# Editing a minibinder against a nuclease domain protein

The target was a Phage-Barnase-EndoU-ColicinE5/D-RelE like nuclease 3 domain-containing protein, or possibly one domain of it. Its binding site was a largely hydrophobic face of β-strands, bordered by loops and a polar helical edge.

Target sequence: MGSGYNGYMHTKGANERFKPKKLMNELRNSGVKYTEKDVVLVTKNYNGKLLWLEKGNELSGLEHIEMRHRNDFDANTNIQDLLMKILASKPLKHFSRKKGKELADIYLYKVNSKLYLVAYGDNGYIVSFYPYGEGGNYV

Starting 84-residue minibinder: MESLKKEFRRVFLLLADEDNTTIYPDFMRFLKKAEKRVKGDKKARKIVREFKRQLRKAENREDVANVMFYFYEAMMAYPAFRGQ

Computed backbone of the complex, before any changes:
Amino acid sequence: MGSGYNGYMHTKGANERFKPKKLMNELRNSGVKYTEKDVVLVTKNYNGKLLWLEKGNELSGLEHIEMRHRNDFDANTNIQDLLMKILASKPLKHFSRKKGKELADIYLYKVNSKLYLVAYGDNGYIVSFYPYGEGGNYV
Amino acid sequence: MESLKKEFRRVFLLLADEDNTTIYPDFMRFLKKAEKRVKGDKKARKIVREFKRQLRKAENREDVANVMFYFYEAMMAYPAFRGQ
């Protein structure tokens, strides 16, 4: 009941919260390749970079996060809400993954004494998201 | 016995420590332990060996972080690593 995917499907106003018209228009006009019907979140990071999350599959996106990492989150956490909050904060570390043909960088965050990882590409596509430390303080 | 996931996380936390100089040997030690834990699964052993090979090619901390990130994704994808 607390998953972001289910929350999107069951709440009035989910489009305004997770897919505001202004940001969706920015995504449409950005020139990046994306599947509009699959977008479940569009947001900006602390620097104003446009990022988006798609429904995805086993390998990337919201489905990947739910399938592989759901149990790392508190049971009633809405993943889309948390992700927006995390991305709005300044990351602790940024690791480039441009060696070879990988297009996503690793960003580490500390929020409320928890560490989180978000992987997103130069174009703003969000690949994965999960808590990294089990509630401990780090760095 | 502590899960491989918990053991991995302790090493992965070193990425956030700017002064840490042991992340390479600590992650290599973890991979060797993981290989022993999955010795009964040919596919899982092959996966660990490939990540050890990639880690040996790492030239800097960013390379290590990349190997660690992809290993964690593999560990979460394959049941043998989750103690089935």

The binder initially docked mainly through helices 1 and 4, covering target Phe95, Ile106, Leu117 and Tyr132, with salt bridges around the margin. A script made each variant by editing the incumbent, the best binder so far. All structures and binding effects here were computed, and experiments might show something different.

## Variant 1

Alanine 16 to leucine, with glutamate 62 to serine, was predicted to bind more tightly than the start and became the incumbent. On helix 1, Ala16 had only grazed target Lys93 and Leu108, whereas leucine settled against Leu108, Leu115 and Tyr138. Position 62 on helix 4 kept its contact with target Phe95. Better hydrophobic filling was a plausible reason, though neither edit was tested alone.

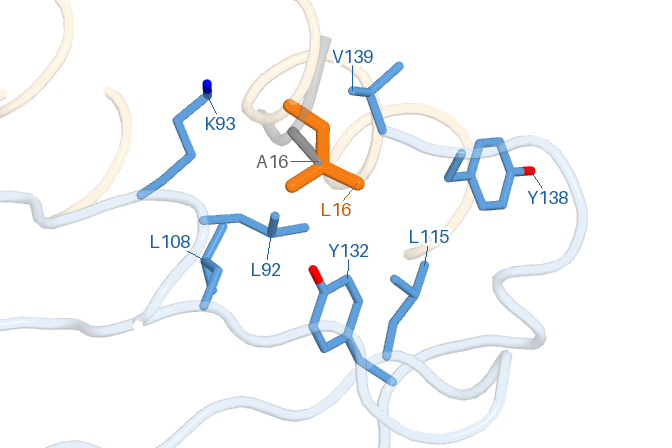
Alanine 16 to leucine near target Leu108, Leu115 and Tyr138, with the old side chain gray, the new one orange and target residues blue. These views use one predicted model apiece and draw its polar contacts as dashes; only those that persist from model to model count as bonds in the text.

## Variant 2

The calculation strongly disfavored leucine 16 to isoleucine, arginine 61 to histidine and glutamate 73 to tyrosine together. No reliable complex emerged. In the incumbent, Arg61 had brushed target Phe95, and Glu73, further along helix 4, had hydrogen-bonded to target His64 and His69. Losing that carboxylate may have hurt, as may placing a β-branched residue in helix 1.

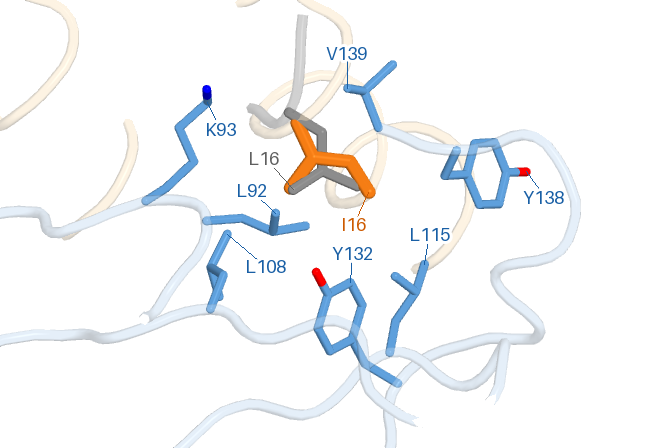
Leucine 16 to isoleucine, overlaid on the incumbent's pose near target Leu108 and Leu115.

## Variant 3

Leucine 15 to methionine, asparagine 66 to tryptophan, phenylalanine 69 to valine and tyrosine 70 to asparagine gave a variant predicted to bind more weakly. Its docking was uncertain. On helix 4, Asn66 had hydrogen-bonded to the backbone of target Ser96, Phe69 had covered target Ile106, Leu117 and Ala119, and Tyr70 had met target Glu102. Valine was perhaps too short to span that hydrophobic patch.

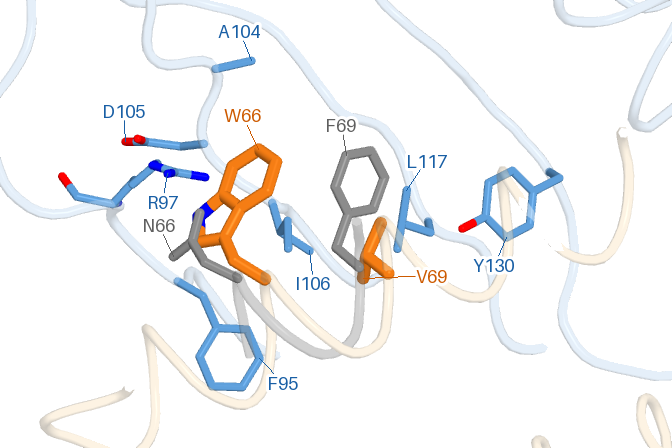
Asparagine 66 to tryptophan and phenylalanine 69 to valine near target Arg97, Ile106 and Leu117.

## Variant 4

Phenylalanine 12 to tyrosine plus alanine 65 to glycine was heavily disfavored by the calculation, which could not place the binder reliably. Phe12 on helix 1 had rested against target Leu108, Leu117 and Tyr132, and Ala65 against target Phe95. Burying a hydroxyl could have been costly, while glycine may have loosened helix 4.

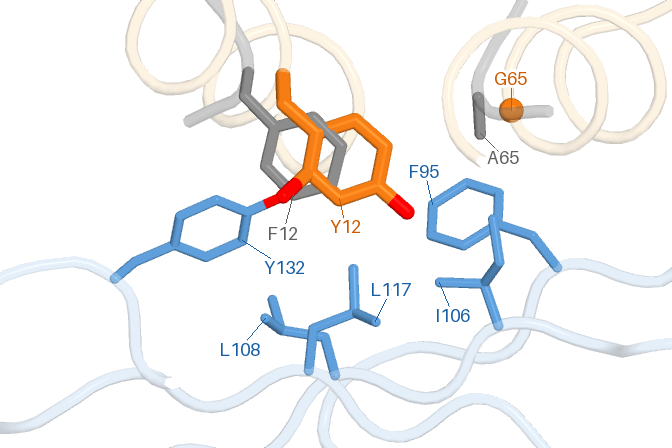
Phenylalanine 12 to tyrosine and alanine 65 to glycine beside target Phe95, Leu108 and Leu117.

## Variant 5

Glutamate 18 to aspartate was favored by the calculation and carried forward. This loop position formed a salt bridge with target Lys93 both before and after, while binder Leu16 lost touch with target Tyr138. The contacts did not explain the gain, although a shorter acid might give up less freedom on pairing.

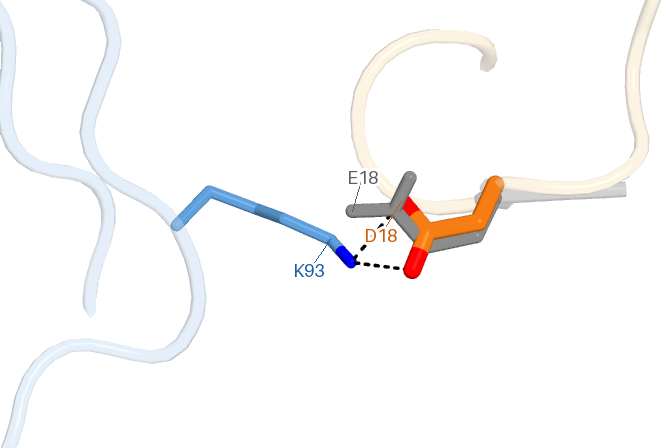
Glutamate 18 to aspartate opposite target Lys93.

## Variant 6

With arginine 9 to isoleucine, leucine 15 to phenylalanine, aspartate 18 to phenylalanine and tyrosine 72 to asparagine, the design was predicted to bind far more weakly. No trustworthy arrangement was found. The edits removed the charges behind the salt bridges from Arg9 on helix 1 to target Asp72 and from Asp18 to target Lys93. They also took away the helix 4 ring that had met target His69 and Tyr130, leaving several possible causes.

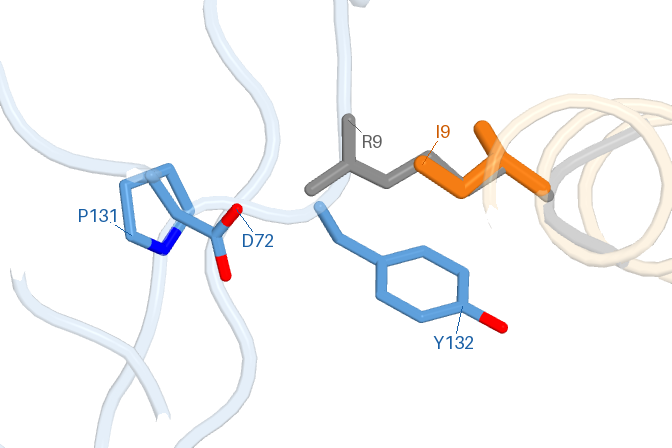
Arginine 9 to isoleucine near target Asp72, Pro131 and Tyr132.

## Variant 7

Leucine 13 to tyrosine was disfavored by the calculation. On helix 1, leucine had touched target Tyr132, and tyrosine kept that contact while also reaching Leu115. The wider contact left the loss unexplained, though the larger ring may have fitted awkwardly among its binder neighbors.

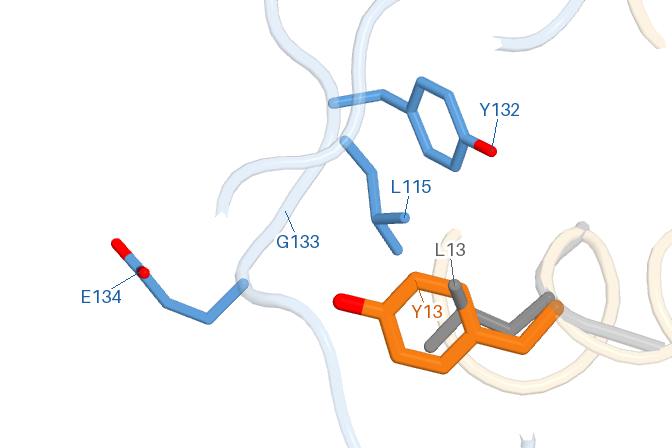
Leucine 13 to tyrosine beside target Leu115 and Tyr132.

## Variant 8

Leucine 15 to phenylalanine, this time alone, was predicted to bind much more weakly. Both side chains lay against target Phe95, but other helix 1 contacts shifted. Binder Phe12 lost target Leu117, and binder Leu16 traded target Leu115 for Tyr138 and a backbone hydrogen bond to Lys93. The bulkier ring may have levered the helix away from the strand leucines.

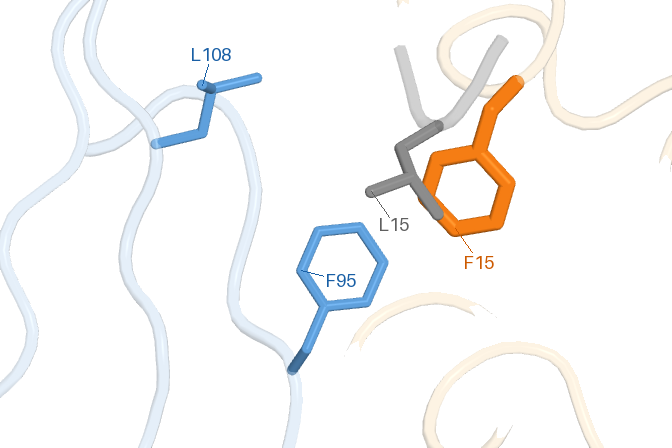
Leucine 15 to phenylalanine next to target Phe95 and Leu108.

## Variant 9

Leucine 16 to tryptophan, aspartate 63 to tryptophan, phenylalanine 69 to methionine and glutamate 73 to threonine were strongly disfavored by the calculation. The binding geometry was unresolved. Tryptophan may have overfilled the space by target Leu108 and Leu115. Helix 4 also gave up the acids that had paired with target Lys98 and hydrogen-bonded to His64, His69 and Ser128.

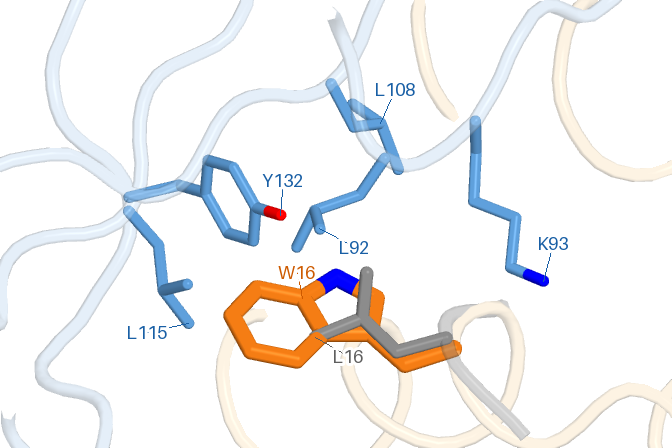
Leucine 16 to tryptophan, superimposed on the incumbent's pose near target Leu108 and Leu115.

## Variant 10

Much weaker binding was predicted for phenylalanine 12 to isoleucine, tyrosine 72 to glutamine and glutamate 73 to arginine. With no dependable structure, only the old contacts offered clues. The lost rings had covered target residues including Leu117 and Tyr130, and arginine, a long hydrogen-bond donor, probably could not replace an acceptor beside target His64, His69 and Ser128.

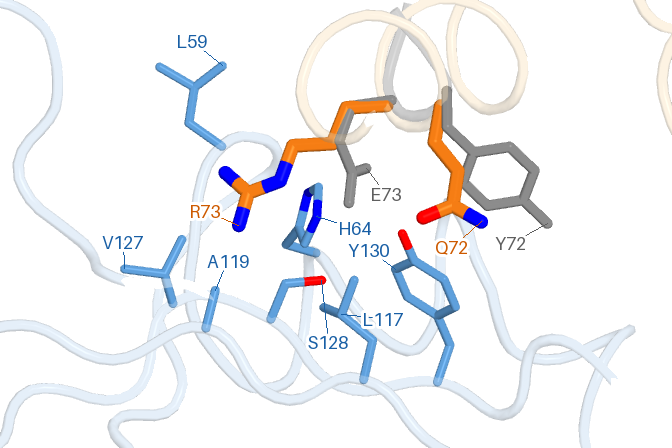
Glutamate 73 to arginine and tyrosine 72 to glutamine, overlaid on the incumbent's pose near target His64, Ser128 and Tyr130.

## Variant 11

The calculation sharply disfavored phenylalanine 12 to leucine, leucine 16 to phenylalanine, phenylalanine 69 to glutamine and glutamate 73 to proline. It produced no convincing complex. Glutamine would have brought a polar amide to target Ile106 and Leu117, while proline could both distort helix 4 and forfeit the glutamate's hydrogen bonds.

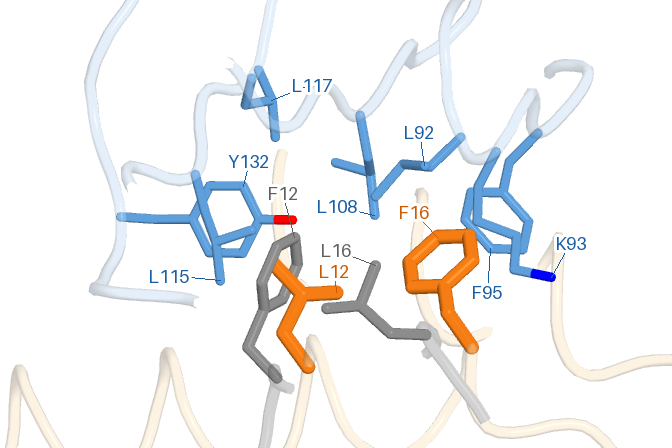
Leucine 16 to phenylalanine and phenylalanine 12 to leucine, placed on the incumbent's pose near target Leu108, Leu115 and Leu117.

## Variant 12

Glutamate 59 to serine with phenylalanine 69 to alanine was predicted to bind far more weakly. Loop position 59 lost only a glancing contact with target Lys98, whereas Ala69 kept target Ile106 but no longer reached Leu117 or Ala119. Binder Tyr70 shifted from target Glu102 to Leu103 and Ala104, and binder Leu16 swapped target Leu108 for Tyr138. A gap at position 69 seemed the likelier cause, though it was not isolated.

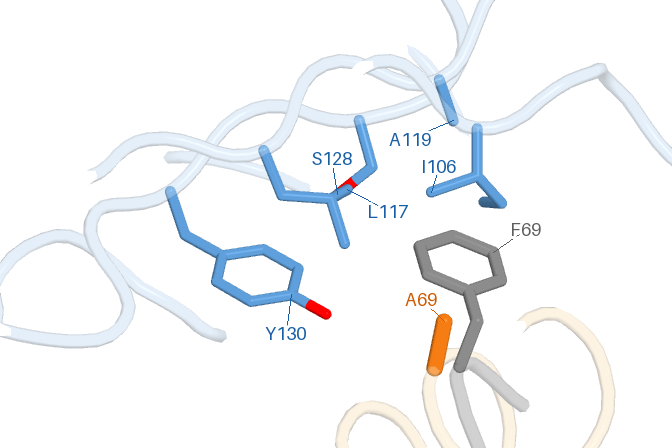
Phenylalanine 69 to alanine facing target Ile106, Leu117 and Ala119.

## Variant 13

Leucine 15 to glutamine and aspartate 63 to tyrosine were disfavored by a wide margin in the calculation. The binder's placement became uncertain. Glutamine presumably offered target Phe95 a poorer hydrophobic partner, and neutral tyrosine could not preserve the salt bridge to target Lys98.

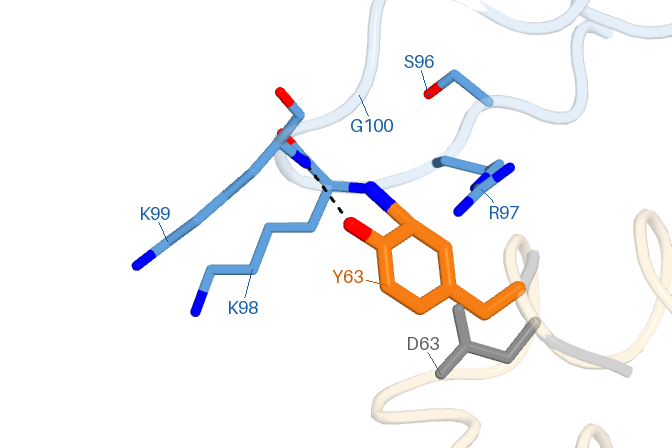
Aspartate 63 to tyrosine near target Arg97, Lys98 and Lys99.

## Variant 14

After aspartate 18 to glutamate and methionine 76 to tyrosine, the design was predicted to bind much more weakly, with no settled docking geometry. The first edit reversed an earlier gain, although glutamate there had previously paired with target Lys93. The second replaced a flexible helix 4 side chain lying against target Arg68 with a rigid ring, which may have crowded that edge.

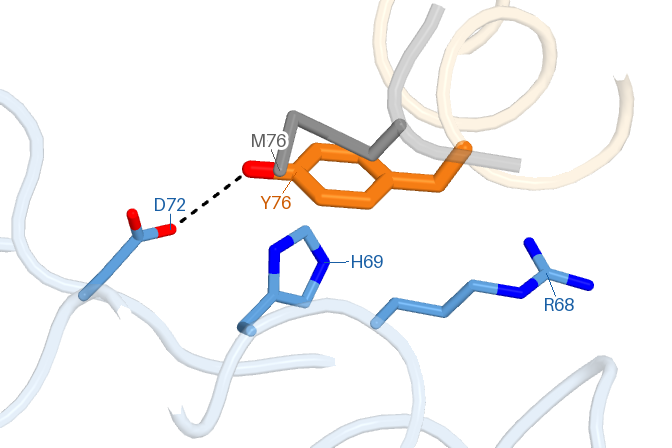
Methionine 76 to tyrosine beside target Arg68, His69 and Asp72.

## Variant 15

Phenylalanine 69 to tyrosine was predicted to bind more tightly and joined the incumbent. The ring still covered target Ile106, Leu117 and Ala119, and binder Leu16 regained target Tyr138. The hydroxyl might have suited the patch's polar border near target Ser128 and Tyr130, but no new hydrogen bond appeared to support that idea.

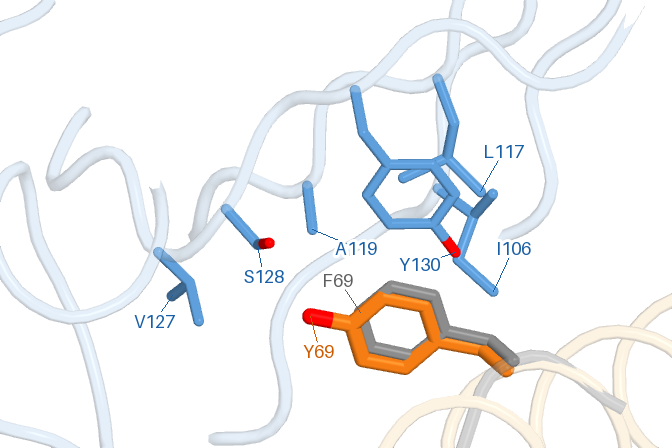
Phenylalanine 69 to tyrosine among target Ile106, Leu117, Ala119 and Ser128.

## Variant 16

Arginine 9 to phenylalanine left predicted binding essentially unchanged, so the incumbent stayed. Arginine had formed a salt bridge with target Asp72, hydrogen-bonded to the Pro131 backbone and leaned on Tyr132. Phenylalanine lay against target Tyr130 and Tyr132, suggesting that aromatic packing roughly repaid the lost polar interactions.

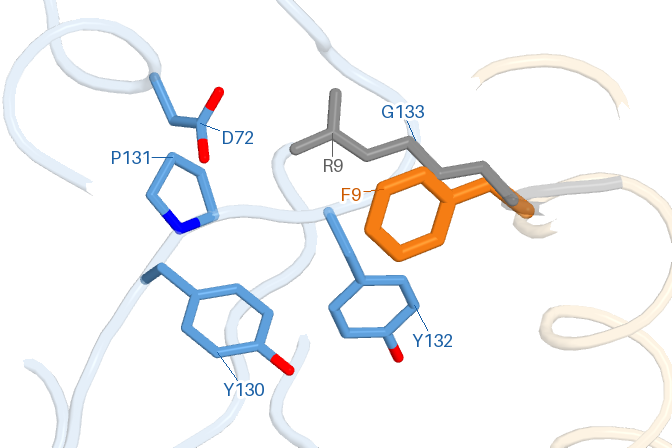
Arginine 9 to phenylalanine near target Asp72, Tyr130 and Tyr132.

## Variant 17

The calculation favored arginine 9 to phenylalanine, phenylalanine 12 to alanine and leucine 13 to tyrosine together, and all were kept. Phe9 met target Tyr132 and Gly133. Ala12 gave up target Leu108 and Leu117 but stayed against Tyr132, adding a hydrogen bond to it from its own backbone. Tyr13 spread across target Leu115, Tyr132, Gly133 and Tyr138 and hydrogen-bonded to the Asn137 backbone.

Alone, Phe9 had been neutral, and Tyr13 had been unfavorable in an earlier incumbent. Shrinking position 12 may have let helix 1 settle so that both rings fitted against the target loop.

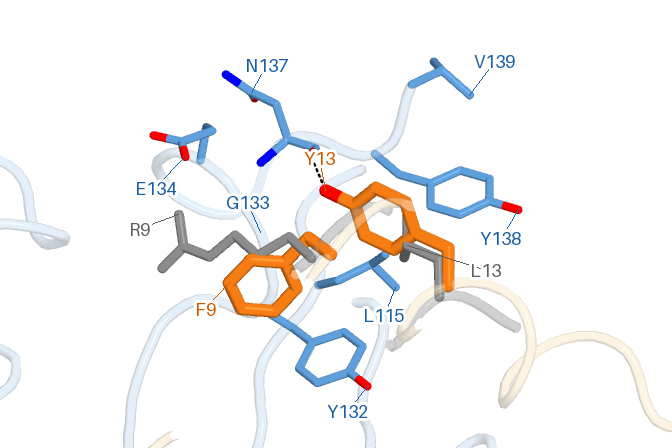
Leucine 13 to tyrosine and arginine 9 to phenylalanine beside target Leu115, Tyr132, Gly133 and Asn137.

## Variant 18

Arginine 61 to serine plus tyrosine 72 to aspartate was predicted to bind more weakly. Position 61 still only skimmed target Phe95. Binder Tyr72 had lain against target His69 and Tyr130 and hydrogen-bonded to target Asp72, whereas its replacement made only a hydrogen bond to Tyr130. Lost packing and repulsion between the acids may have outweighed a new salt bridge from binder Glu73 to target Arg68.

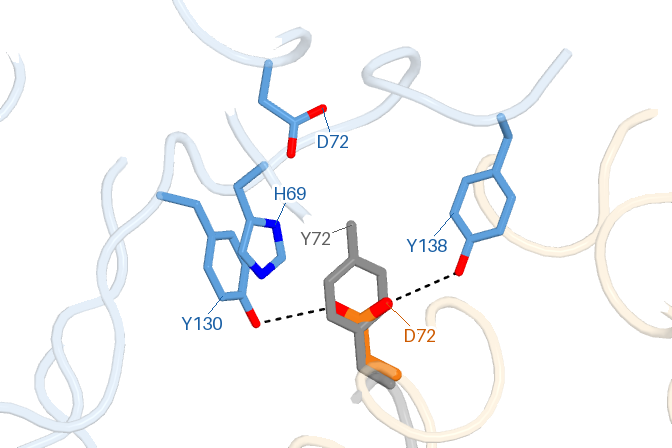
Tyrosine 72 to aspartate opposite target His69, Asp72 and Tyr130.

## Variant 19

Aspartate 19 to asparagine, arginine 61 to lysine, aspartate 63 to glutamate and phenylalanine 81 to leucine were favored by the calculation and retained. Lys61 rested more fully on target Phe95. Asp63 had by then been making only marginal contact with target Lys98, and the longer glutamate packed against it and restored the salt bridge. Loop positions 19 and 81 had no persistent target contact before or after, so the helix 4 edits offered the more visible explanation, though none was isolated.

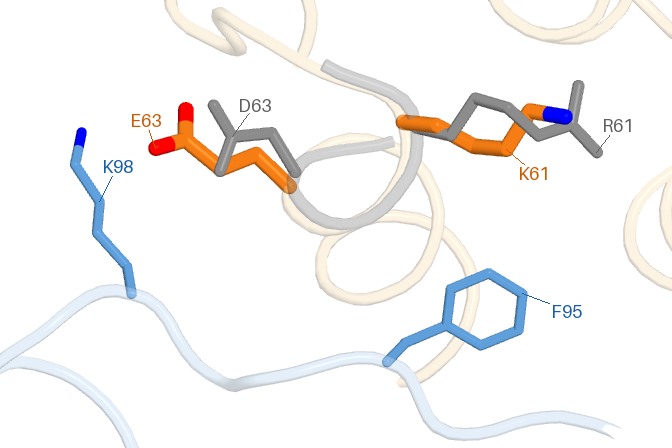
Aspartate 63 to glutamate and arginine 61 to lysine near target Phe95 and Lys98.

## The final design

Variant 19 was the best overall, with a confidently modelled interface, and was predicted to bind far more tightly than the start. It combined the edits of variants 1, 5, 15, 17 and 19.

Final sequence: MESLKKEFFRVAYLLLDDNNTTIYPDFMRFLKKAEKRVKGDKKARKIVREFKRQLRKAENKSEVANVMYYFYEAMMAYPALRGQ

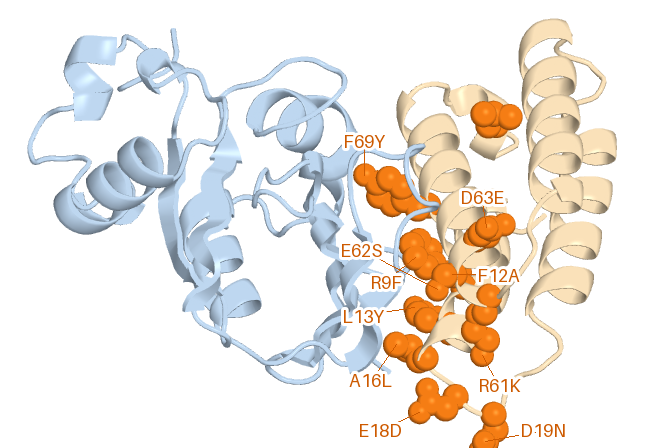
The final complex, with the target pale blue, the binder pale orange and side chains that differ from the start as orange spheres.

## What the predictions favored

Over the target's strands, the predictions favored closely fitted hydrophobic side chains. These were an aromatic ring at binder position 69, preferably tyrosine, for target Ile106, Leu117 and Ala119, leucine at 15 for target Phe95, and leucine at 16 for target Leu108 and Leu115. Against the target's Tyr132 loop, aromatics at binder positions 9 and 13 were favored in combination with alanine at 12.

Around the margin, the preferred binder carried acids: Asp18 for target Lys93, Glu63 for target Lys98, and Glu73 for target His64, His69 and Ser128. It also kept Tyr72 against target His69 and Tyr130.

The clearest thing to avoid was phenylalanine at binder position 15. Combined edits also argued, less directly, against removing the ring at 69 or 72, replacing those acids with neutral or basic residues, putting large aromatics at 16 or 76, and introducing glycine or proline into helix 4.